Target, the molybdopterin converting factor large subunit from Eggerthellaceae: MTDTLAENQKDQNLLPIPILESSSAEPNMHLWLTEAKKDSLAPFVGMYLTHNGVVRATPKRIVRPESSTNNASEVEEESRKVVAVDFTYDKQKLAQALQEACAWEGVYYVRAWLNEGTVPVGDSLMYILIGADIRPHAVDALTKLVETIKTKIVTETELYHL

Starting binder: NMSPEDEVAYKLFLSEGAAEALKSDDIDAIREYMEMIKDDIDKDLFYKKLYMRLEIRLEKLEAEQ

Predicted structure:
């Protein structure tokens, strides 16, 4: 039973198809970077950029710039601590978004992992890895891709401590 | 001539087929996908990058024979 490593390496050479990890295991970012550098287009990459979305104890409404409280019940609700997030995503929309990101100028490698289910504070909701030729292309790609994921692909509901 | 929706579906089809060819190191399939898209590589970066990925792998496989 010695072929597990070879099978993992072969699966991870699939490009331009986006690499979507199993939701059952949180990724190892050192391994992700090692594998990205073995990709056929790795010689065109000048930087790798990663994003790790994590559950915060503070409600989203409190940290947004337009979050303001207009009444006592909203203030009381916003004082409560988040304990977990119910998190789901549309797998087909994600695959399409990753494929589109792989075609963007200067982008040569895209990998994503998204969690599913009830995710406690401190645990990861997602990881994204971008390999791009130069930093501006990497930053722009990550910003655009994460925005698309959060606004069009995922559904998240904060759960509170009672 | 292709609608935007049809082109998205076509690109997903190409991505899946080419990924399988690359995963299995199927030289004949790799060549077939390269031939299918060679006239499209100047249309946008999806086709150009897919062609580059197929070409680079094909060259390595042929050098190892």
């Amino acid at each position: 039973m010695t072929d597990t490593l070879a099978e993992n390496q072969k699966d991870q050479n699939l490009l331009p198809i986006p690499i979507l990890e199993s939701s059952s295991a949180e990724p190892n970012m050192h391994l992700w970077l090692t594998e990205a550098k073995k990709d056929s287009l790795a010689p065109f990459v000048g930087m790798y950029l990663t994003h790790n979305g994590v559950v915060r104890a503070t409600p989203k409404r409190i940290v947004r710039p337009e979050s303001s409280t207009n009444n006592a019940s909203e203030v009381e609700e916003e004082s409560r601590k988040v304990v977990a997030v119910d998190f789901t995503y549309d797998k087909q929309k994600l695959a399409q978004a990753l494929q589109e990101a792989c075609a963007w100028e200067g982008v040569y490698y895209v990998r994503a992992w998204l969690n599913e289910g009830t995710v406690p504070v401190g645990d990861s909701l997602m990881y994204i890895l971008i390999g791009a030729d130069i930093r501006p292309h990497a930053v722009d790609a990550l910003t655009k891709l994460v925005e698309t994921i959060k606004t069009k692909i995922v559904t998240e509901t904060e759960l509170y401590h009672l | 001539n292709m609608s935007p929706e049809d082109e998205v579906a076509y690109k997903l089809f190409l991505s899946e087929g080419a990924a399988e060819a690359l995963k299995s190191d199927d030289i004949d399939a790799i060549r077939e996908y390269m031939e299918m898209i060679k006239d499209d590589i100047d249309k946008d970066l999806f086709y150009k990058k897919l062609y580059m990925r197929l070409e680079i792998r094909l060259e390595k496989l042929e050098a190892e024979q």

All structures and binding effects here are computational predictions, not experimental measurements.

## Mutant 1

Would changing the binder's Lys49 to Glu be preferred over the starting design, our first incumbent?

Prediction: No, the incumbent binds better. Lys49, in helix 3, hydrogen-bonds to the backbone of target Cys102, Trp104 and Val107. Glutamate cannot donate such bonds, which may explain why the mutant finds no reliable placement.

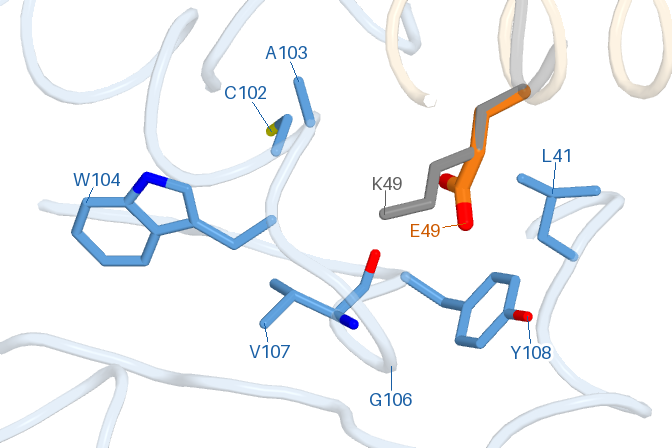
Lys49 (gray) to Glu (orange), overlaid on the incumbent's pose, with target residues including Cys102, Trp104 and Val107 in blue. Only one of the repeated predictions is pictured each time, with dashes for its possible hydrogen bonds; the description keeps to bonds found in a majority of the models.

## Mutant 2

What would you expect from changing the binder's Lys23 to Asp?

Prediction: Weaker binding, likely. Lys23, in helix 1, forms a salt bridge with target Asp11 and touches Leu14. Aspartate would set like charges together, and the binding mode becomes uncertain.

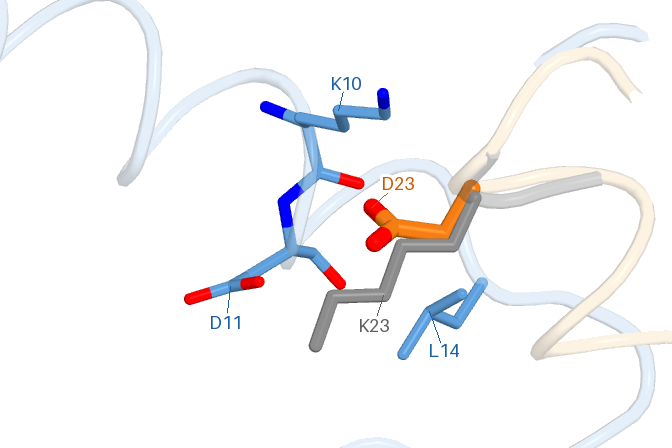
Lys23 to Asp, overlaid near target Lys10, Asp11 and Leu14.

## Mutant 3

Which way does affinity move with Ala19 to Glu in the binder?

Prediction: Downward. Ala19, in helix 1, only grazes target Leu14 and Ile17. The mutant has no dependable pose, perhaps because a larger, charged group suits these hydrophobic neighbors poorly.

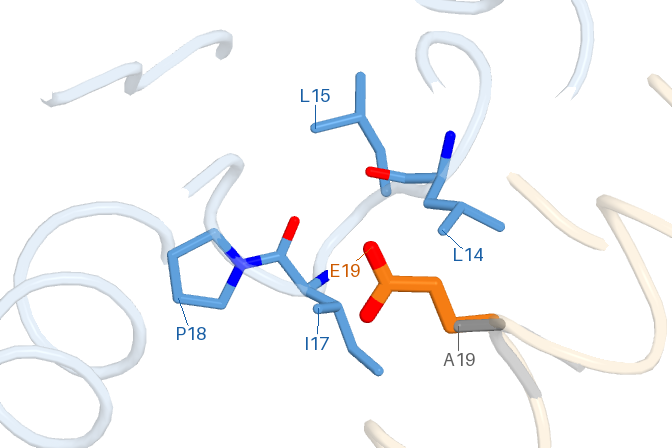
Ala19 to Glu, overlaid near target Leu14 and Ile17.

## Mutant 4

Would changing the binder's Ser15 to Met beat the incumbent?

Prediction: No, the incumbent binds better. Ser15, in helix 1, rests against target Ile17. Methionine matches that neighbor chemically but may be too long for the space, and the docking becomes uncertain.

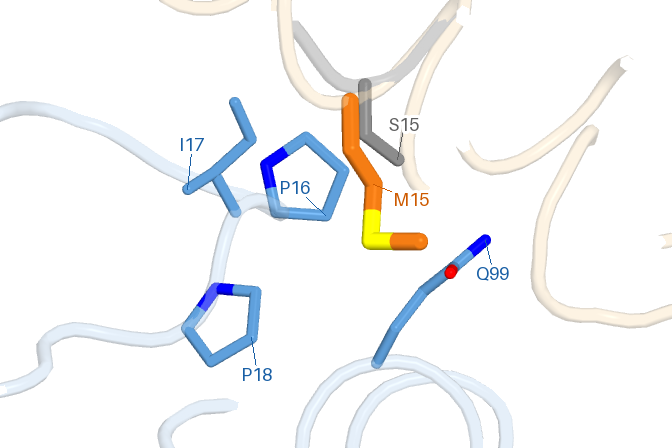
Ser15 to Met, overlaid near target Pro16, Ile17 and Pro18.

## Mutant 5

What should follow from changing the binder's Lys49 to Leu?

Prediction: Probably weaker binding. Leucine cannot supply lysine's hydrogen bonds to the target backbone, and no reliable pose emerges. A neutral replacement also losing suggests that glutamate's negative charge was not the only problem.

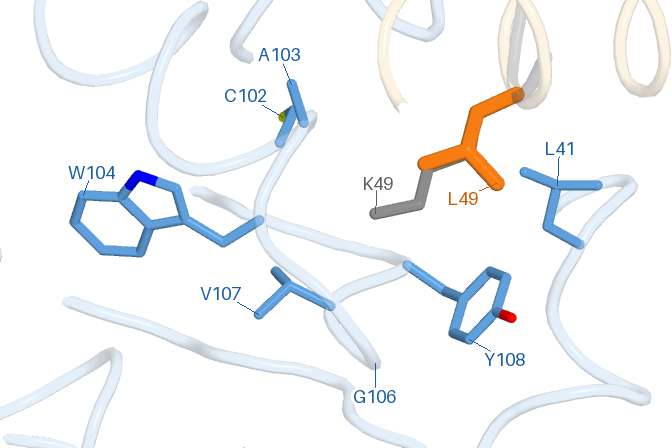
Lys49 to Leu, overlaid near target Cys102, Trp104 and Val107.

## Mutant 6

Where does affinity go with Glu16 to Arg and Leu50 to Arg in the binder?

Prediction: Downward. Glu16, in helix 1, has no lasting target contact, while Leu50, in helix 3, lies against target Pro16. The mutant's placement is uncertain. Disturbing that nonpolar contact is a plausible cause, but neither change is tested alone.

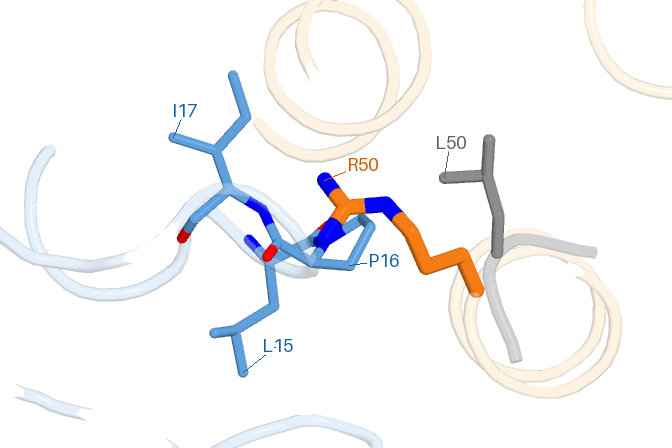
Leu50 to Arg, overlaid near target Leu15, Pro16 and Ile17.

## Mutant 7

Would changing the binder's Phe46 to Leu be preferred?

Prediction: No; neither design binds better. Leucine keeps this helix 3 position against target Gln99, so that contact apparently needs no aromatic ring. Elsewhere, binder Lys23 loses touch with target Leu14. The incumbent stays.

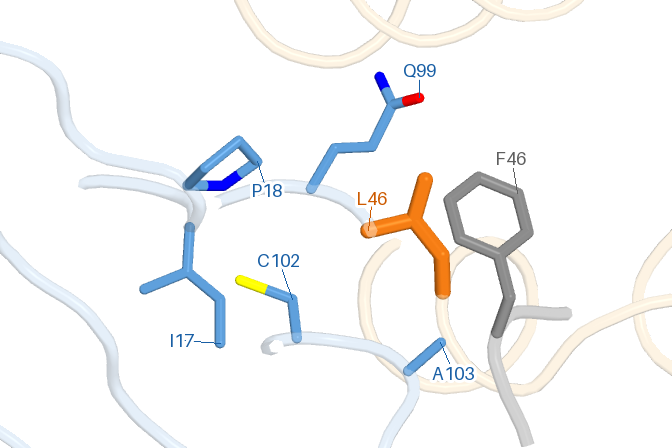
Phe46 to Leu, with target Gln99, Cys102 and Ala103.

## Mutant 8

What would you expect from changing the binder's Lys11 to Tyr?

Prediction: Weaker binding, likely. Lys11, in helix 1, lies along target Gln99. A rigid ring may fit there less easily than a slender, flexible chain, and the mutant has no well-defined pose.

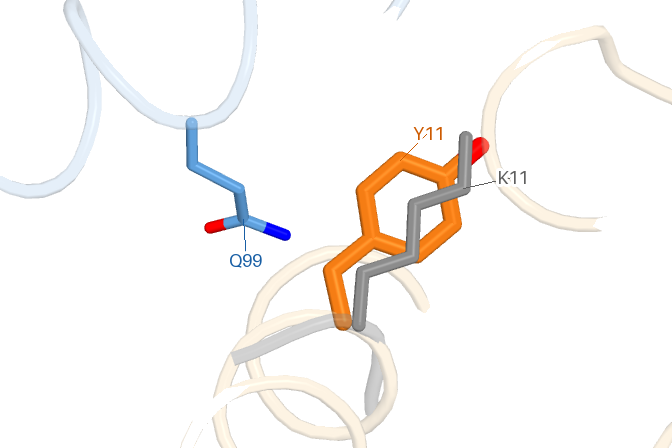
Lys11 to Tyr, overlaid near target Gln99.

## Mutant 9

Which way does affinity move with Val8 to Phe and Lys23 to Arg in the binder?

Prediction: Sharply upward. In helix 1, Val8 touches target Gln96, whereas Phe8 spreads across Ala95, Gln96 and Gln99, and its backbone hydrogen-bonds to Gln99. Arg23 contacts target Lys10 and Asp11, without the former salt bridge or Leu14 contact. Broader coverage of the target helix could explain the gain, though the two changes cannot be separated. Both enter the new incumbent.

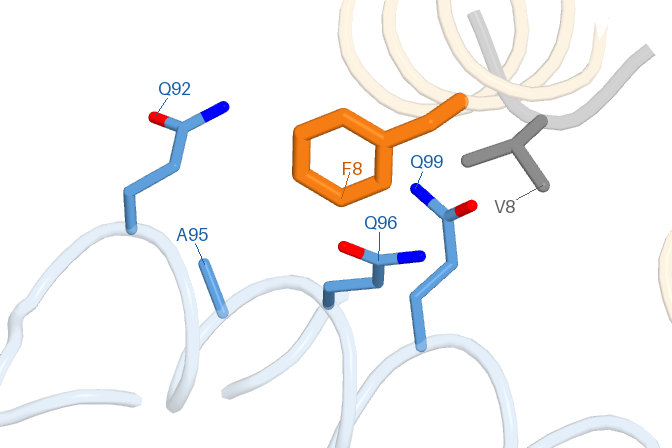
Val8 to Phe, with target Ala95, Gln96 and Gln99.

## Mutant 10

Would changing the binder's Lys11 to Arg beat the new incumbent?

Prediction: No, the incumbent binds better. Arginine keeps the charge and the contact with target Gln99, but binder Phe8 loses its backbone hydrogen bond to that residue. As with tyrosine, the broader side chain may be awkward here.

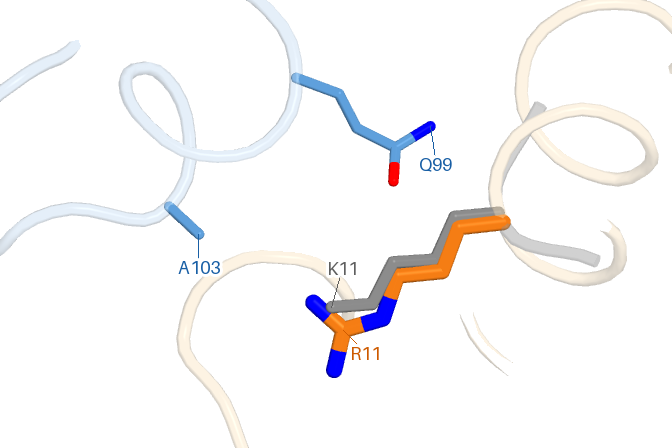
Lys11 to Arg, with target Gln99 and Ala103.

## Mutant 11

What should follow from changing the binder's Lys49 to Asn?

Prediction: Much weaker binding, probably. Lys49 now touches target Leu41 and Tyr108 alongside its hydrogen bonds to the target backbone. Asparagine can donate hydrogen bonds but is short and uncharged, which may be why no reliable pose remains.

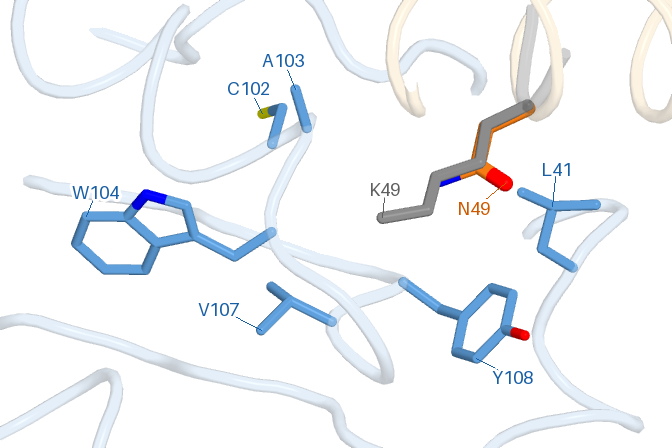
Lys49 to Asn, overlaid near target Cys102, Trp104 and Val107.

## Mutant 12

Where does affinity go with Phe46 to Trp in the binder?

Prediction: Upward. Tryptophan keeps the contact with target Gln99 and also reaches Pro16, Cys102 and Ala103, although binder Leu45 lets go of Ala103. The larger ring seems to cover surface that phenylalanine and leucine leave unused. Trp46 is carried forward.

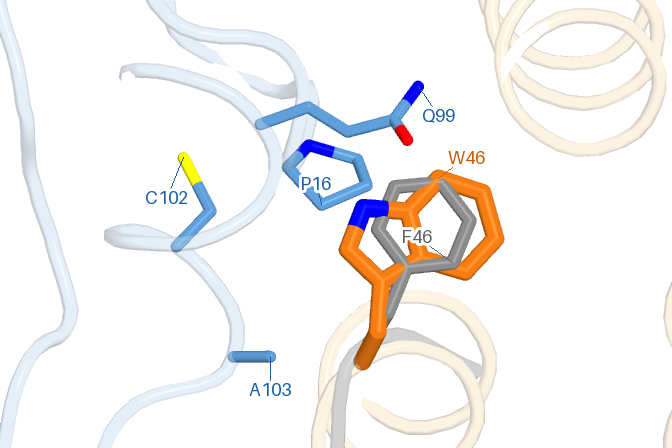
Phe46 to Trp, with target Pro16, Gln99, Cys102 and Ala103.

## Mutant 13

With Trp46 in place, would changing the binder's Lys49 to Glu be preferred?

Prediction: No, the incumbent binds far better. Lys49 still bonds to the target backbone and touches Leu41 and Tyr108. Glutamate again leaves the placement uncertain, suggesting that the added aromatic contacts cannot replace this anchor.

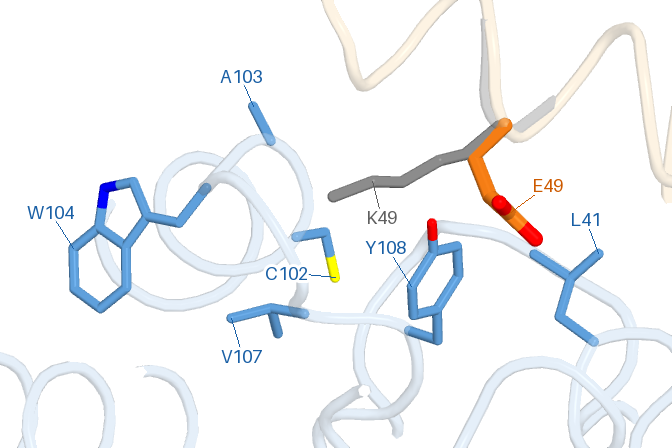
Lys49 to Glu, overlaid near target Leu41, Cys102, Trp104 and Val107.

## Mutant 14

What would you expect from Phe8 to Gln and Ile56 to Ala in the binder?

Prediction: Much weaker binding, likely. Phe8 covers target Ala95, Gln96 and Gln99, while Ile56, in helix 3, only brushes Ser40, Leu41 and Phe44. The mutant has no dependable pose. Losing the ring is the likelier cause, but the pairing leaves that unproven.

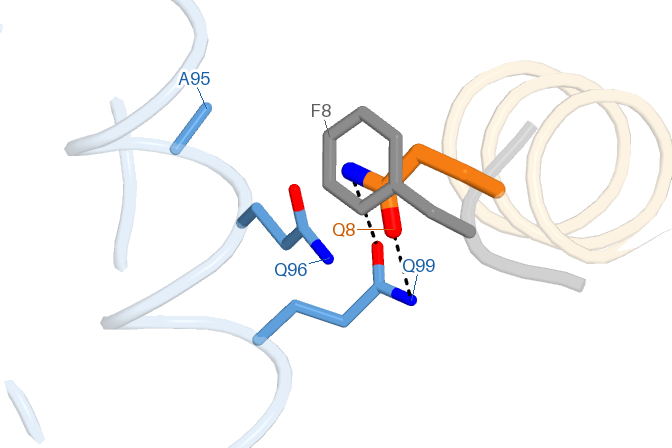
Phe8 to Gln, with target Ala95, Gln96 and Gln99.

## Mutant 15

Which way does affinity move with Glu5 to Lys in the binder?

Prediction: Upward. Neither residue at this helix 1 position holds a lasting contact with the target, so contacts do not explain the gain. Longer-range attraction to a target rich in acidic residues is one possibility. Lys5 joins the incumbent.

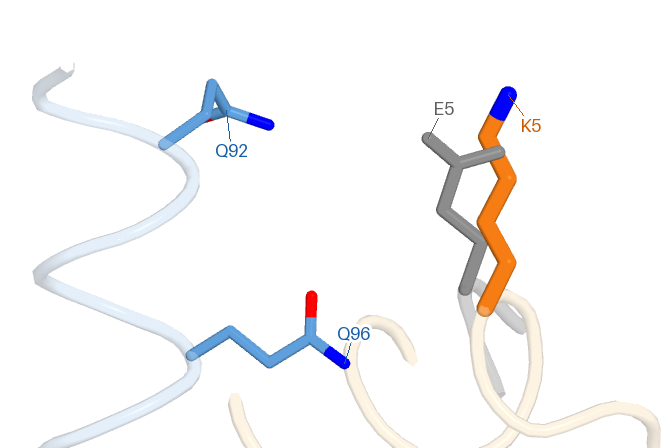
Glu5 to Lys, with target Gln92 and Gln96.

## Mutant 16

Would changing the binder's Lys49 to Met beat the incumbent?

Prediction: No, the incumbent binds far better. Methionine approaches lysine's length and might preserve the contact with target Tyr108, but it cannot donate hydrogen bonds to the backbone. The pose becomes uncertain. All the replacements tried here point to a need for lysine's charged tip.

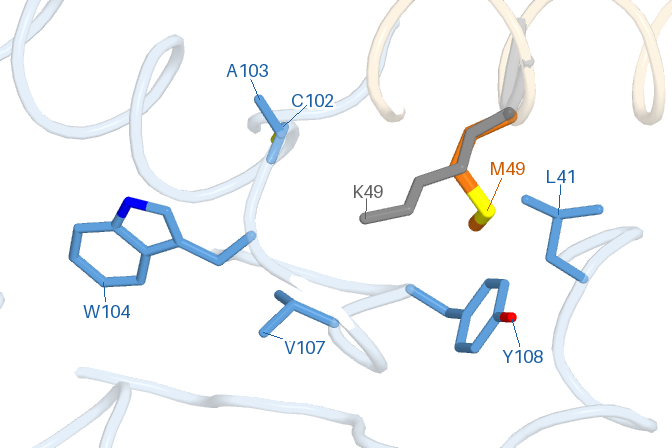
Lys49 to Met, overlaid near target Cys102, Trp104, Val107 and Tyr108.

## Mutant 17

What should follow from Lys11 to Arg and Lys60 to Glu in the binder?

Prediction: Probably weaker binding. Arg11 retains the contact with target Gln99, and position 60, in helix 3, makes no steady contact before or after. The contacts offer no explanation. Arg11 alone lost earlier, so it may contribute, while the effect of Glu60 is unresolved.

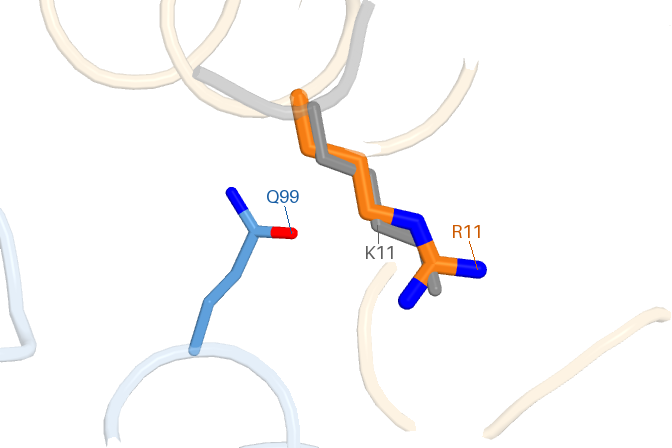
Lys11 to Arg, with target Gln99.

## Mutant 18

Where does affinity go with Leu12 to Gln in the binder?

Prediction: Nowhere; it stays about level. Both side chains merely skim target Gln99 from helix 1, so polarity here seems to matter little. The incumbent keeps Leu12.

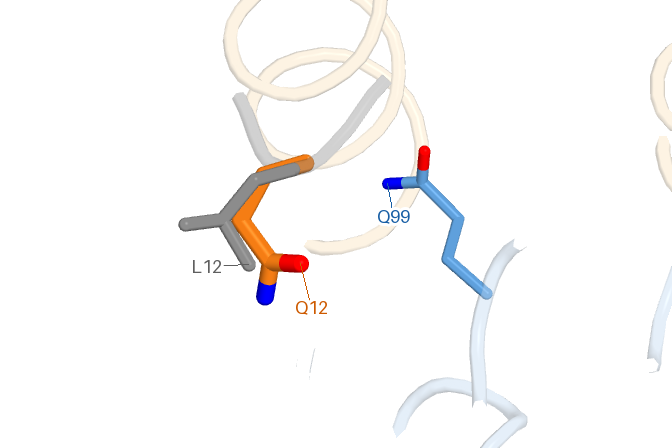
Leu12 to Gln, with target Gln99.

## The resulting design

Mutant 15 is the best overall and is predicted to bind far better than the start. It carries Glu5 to Lys, Val8 to Phe, Lys23 to Arg and Phe46 to Trp.

Final binder: NMSPKDEFAYKLFLSEGAAEALRSDDIDAIREYMEMIKDDIDKDLWYKKLYMRLEIRLEKLEAEQ

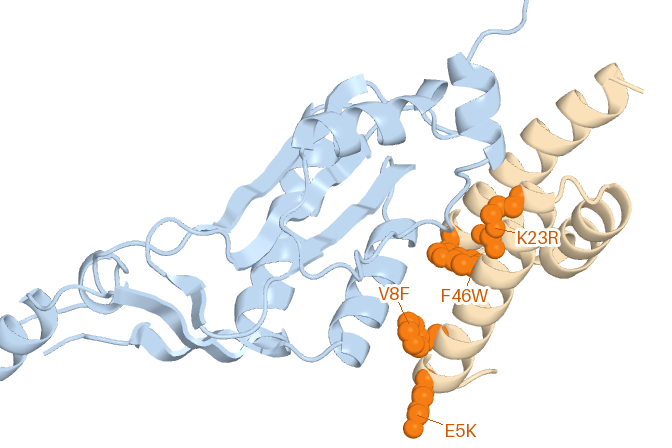
The final complex, with the target pale blue, the binder pale orange and the changed side chains as orange spheres.

## What the target wants

The predictions favor lysine at binder position 49, bonding to the backbone of target Cys102, Trp104 and Val107. They also favor aromatic cover on the target helix around Gln99: Trp46 over Gln99, Cys102 and Ala103, and probably Phe8 over Ala95, Gln96 and Gln99, with a slender Lys11 alongside.

In the final model, binder Arg53 forms a salt bridge with target Asp39 and bonds to the backbone of Tyr108, while binder Met52 meets target Leu41 and Phe44. Neither position was varied. Binder Arg23 now bonds to the backbone of target Leu14. A basic side chain appears to suit that position, and lysine is favored over glutamate at position 5.

The predictions argue against replacing Lys49, placing acids at 19 or 23, enlarging Ser15 to methionine, or putting tyrosine or arginine at 11. Arginine at 50 is also suspect, though it was tried only in a pair.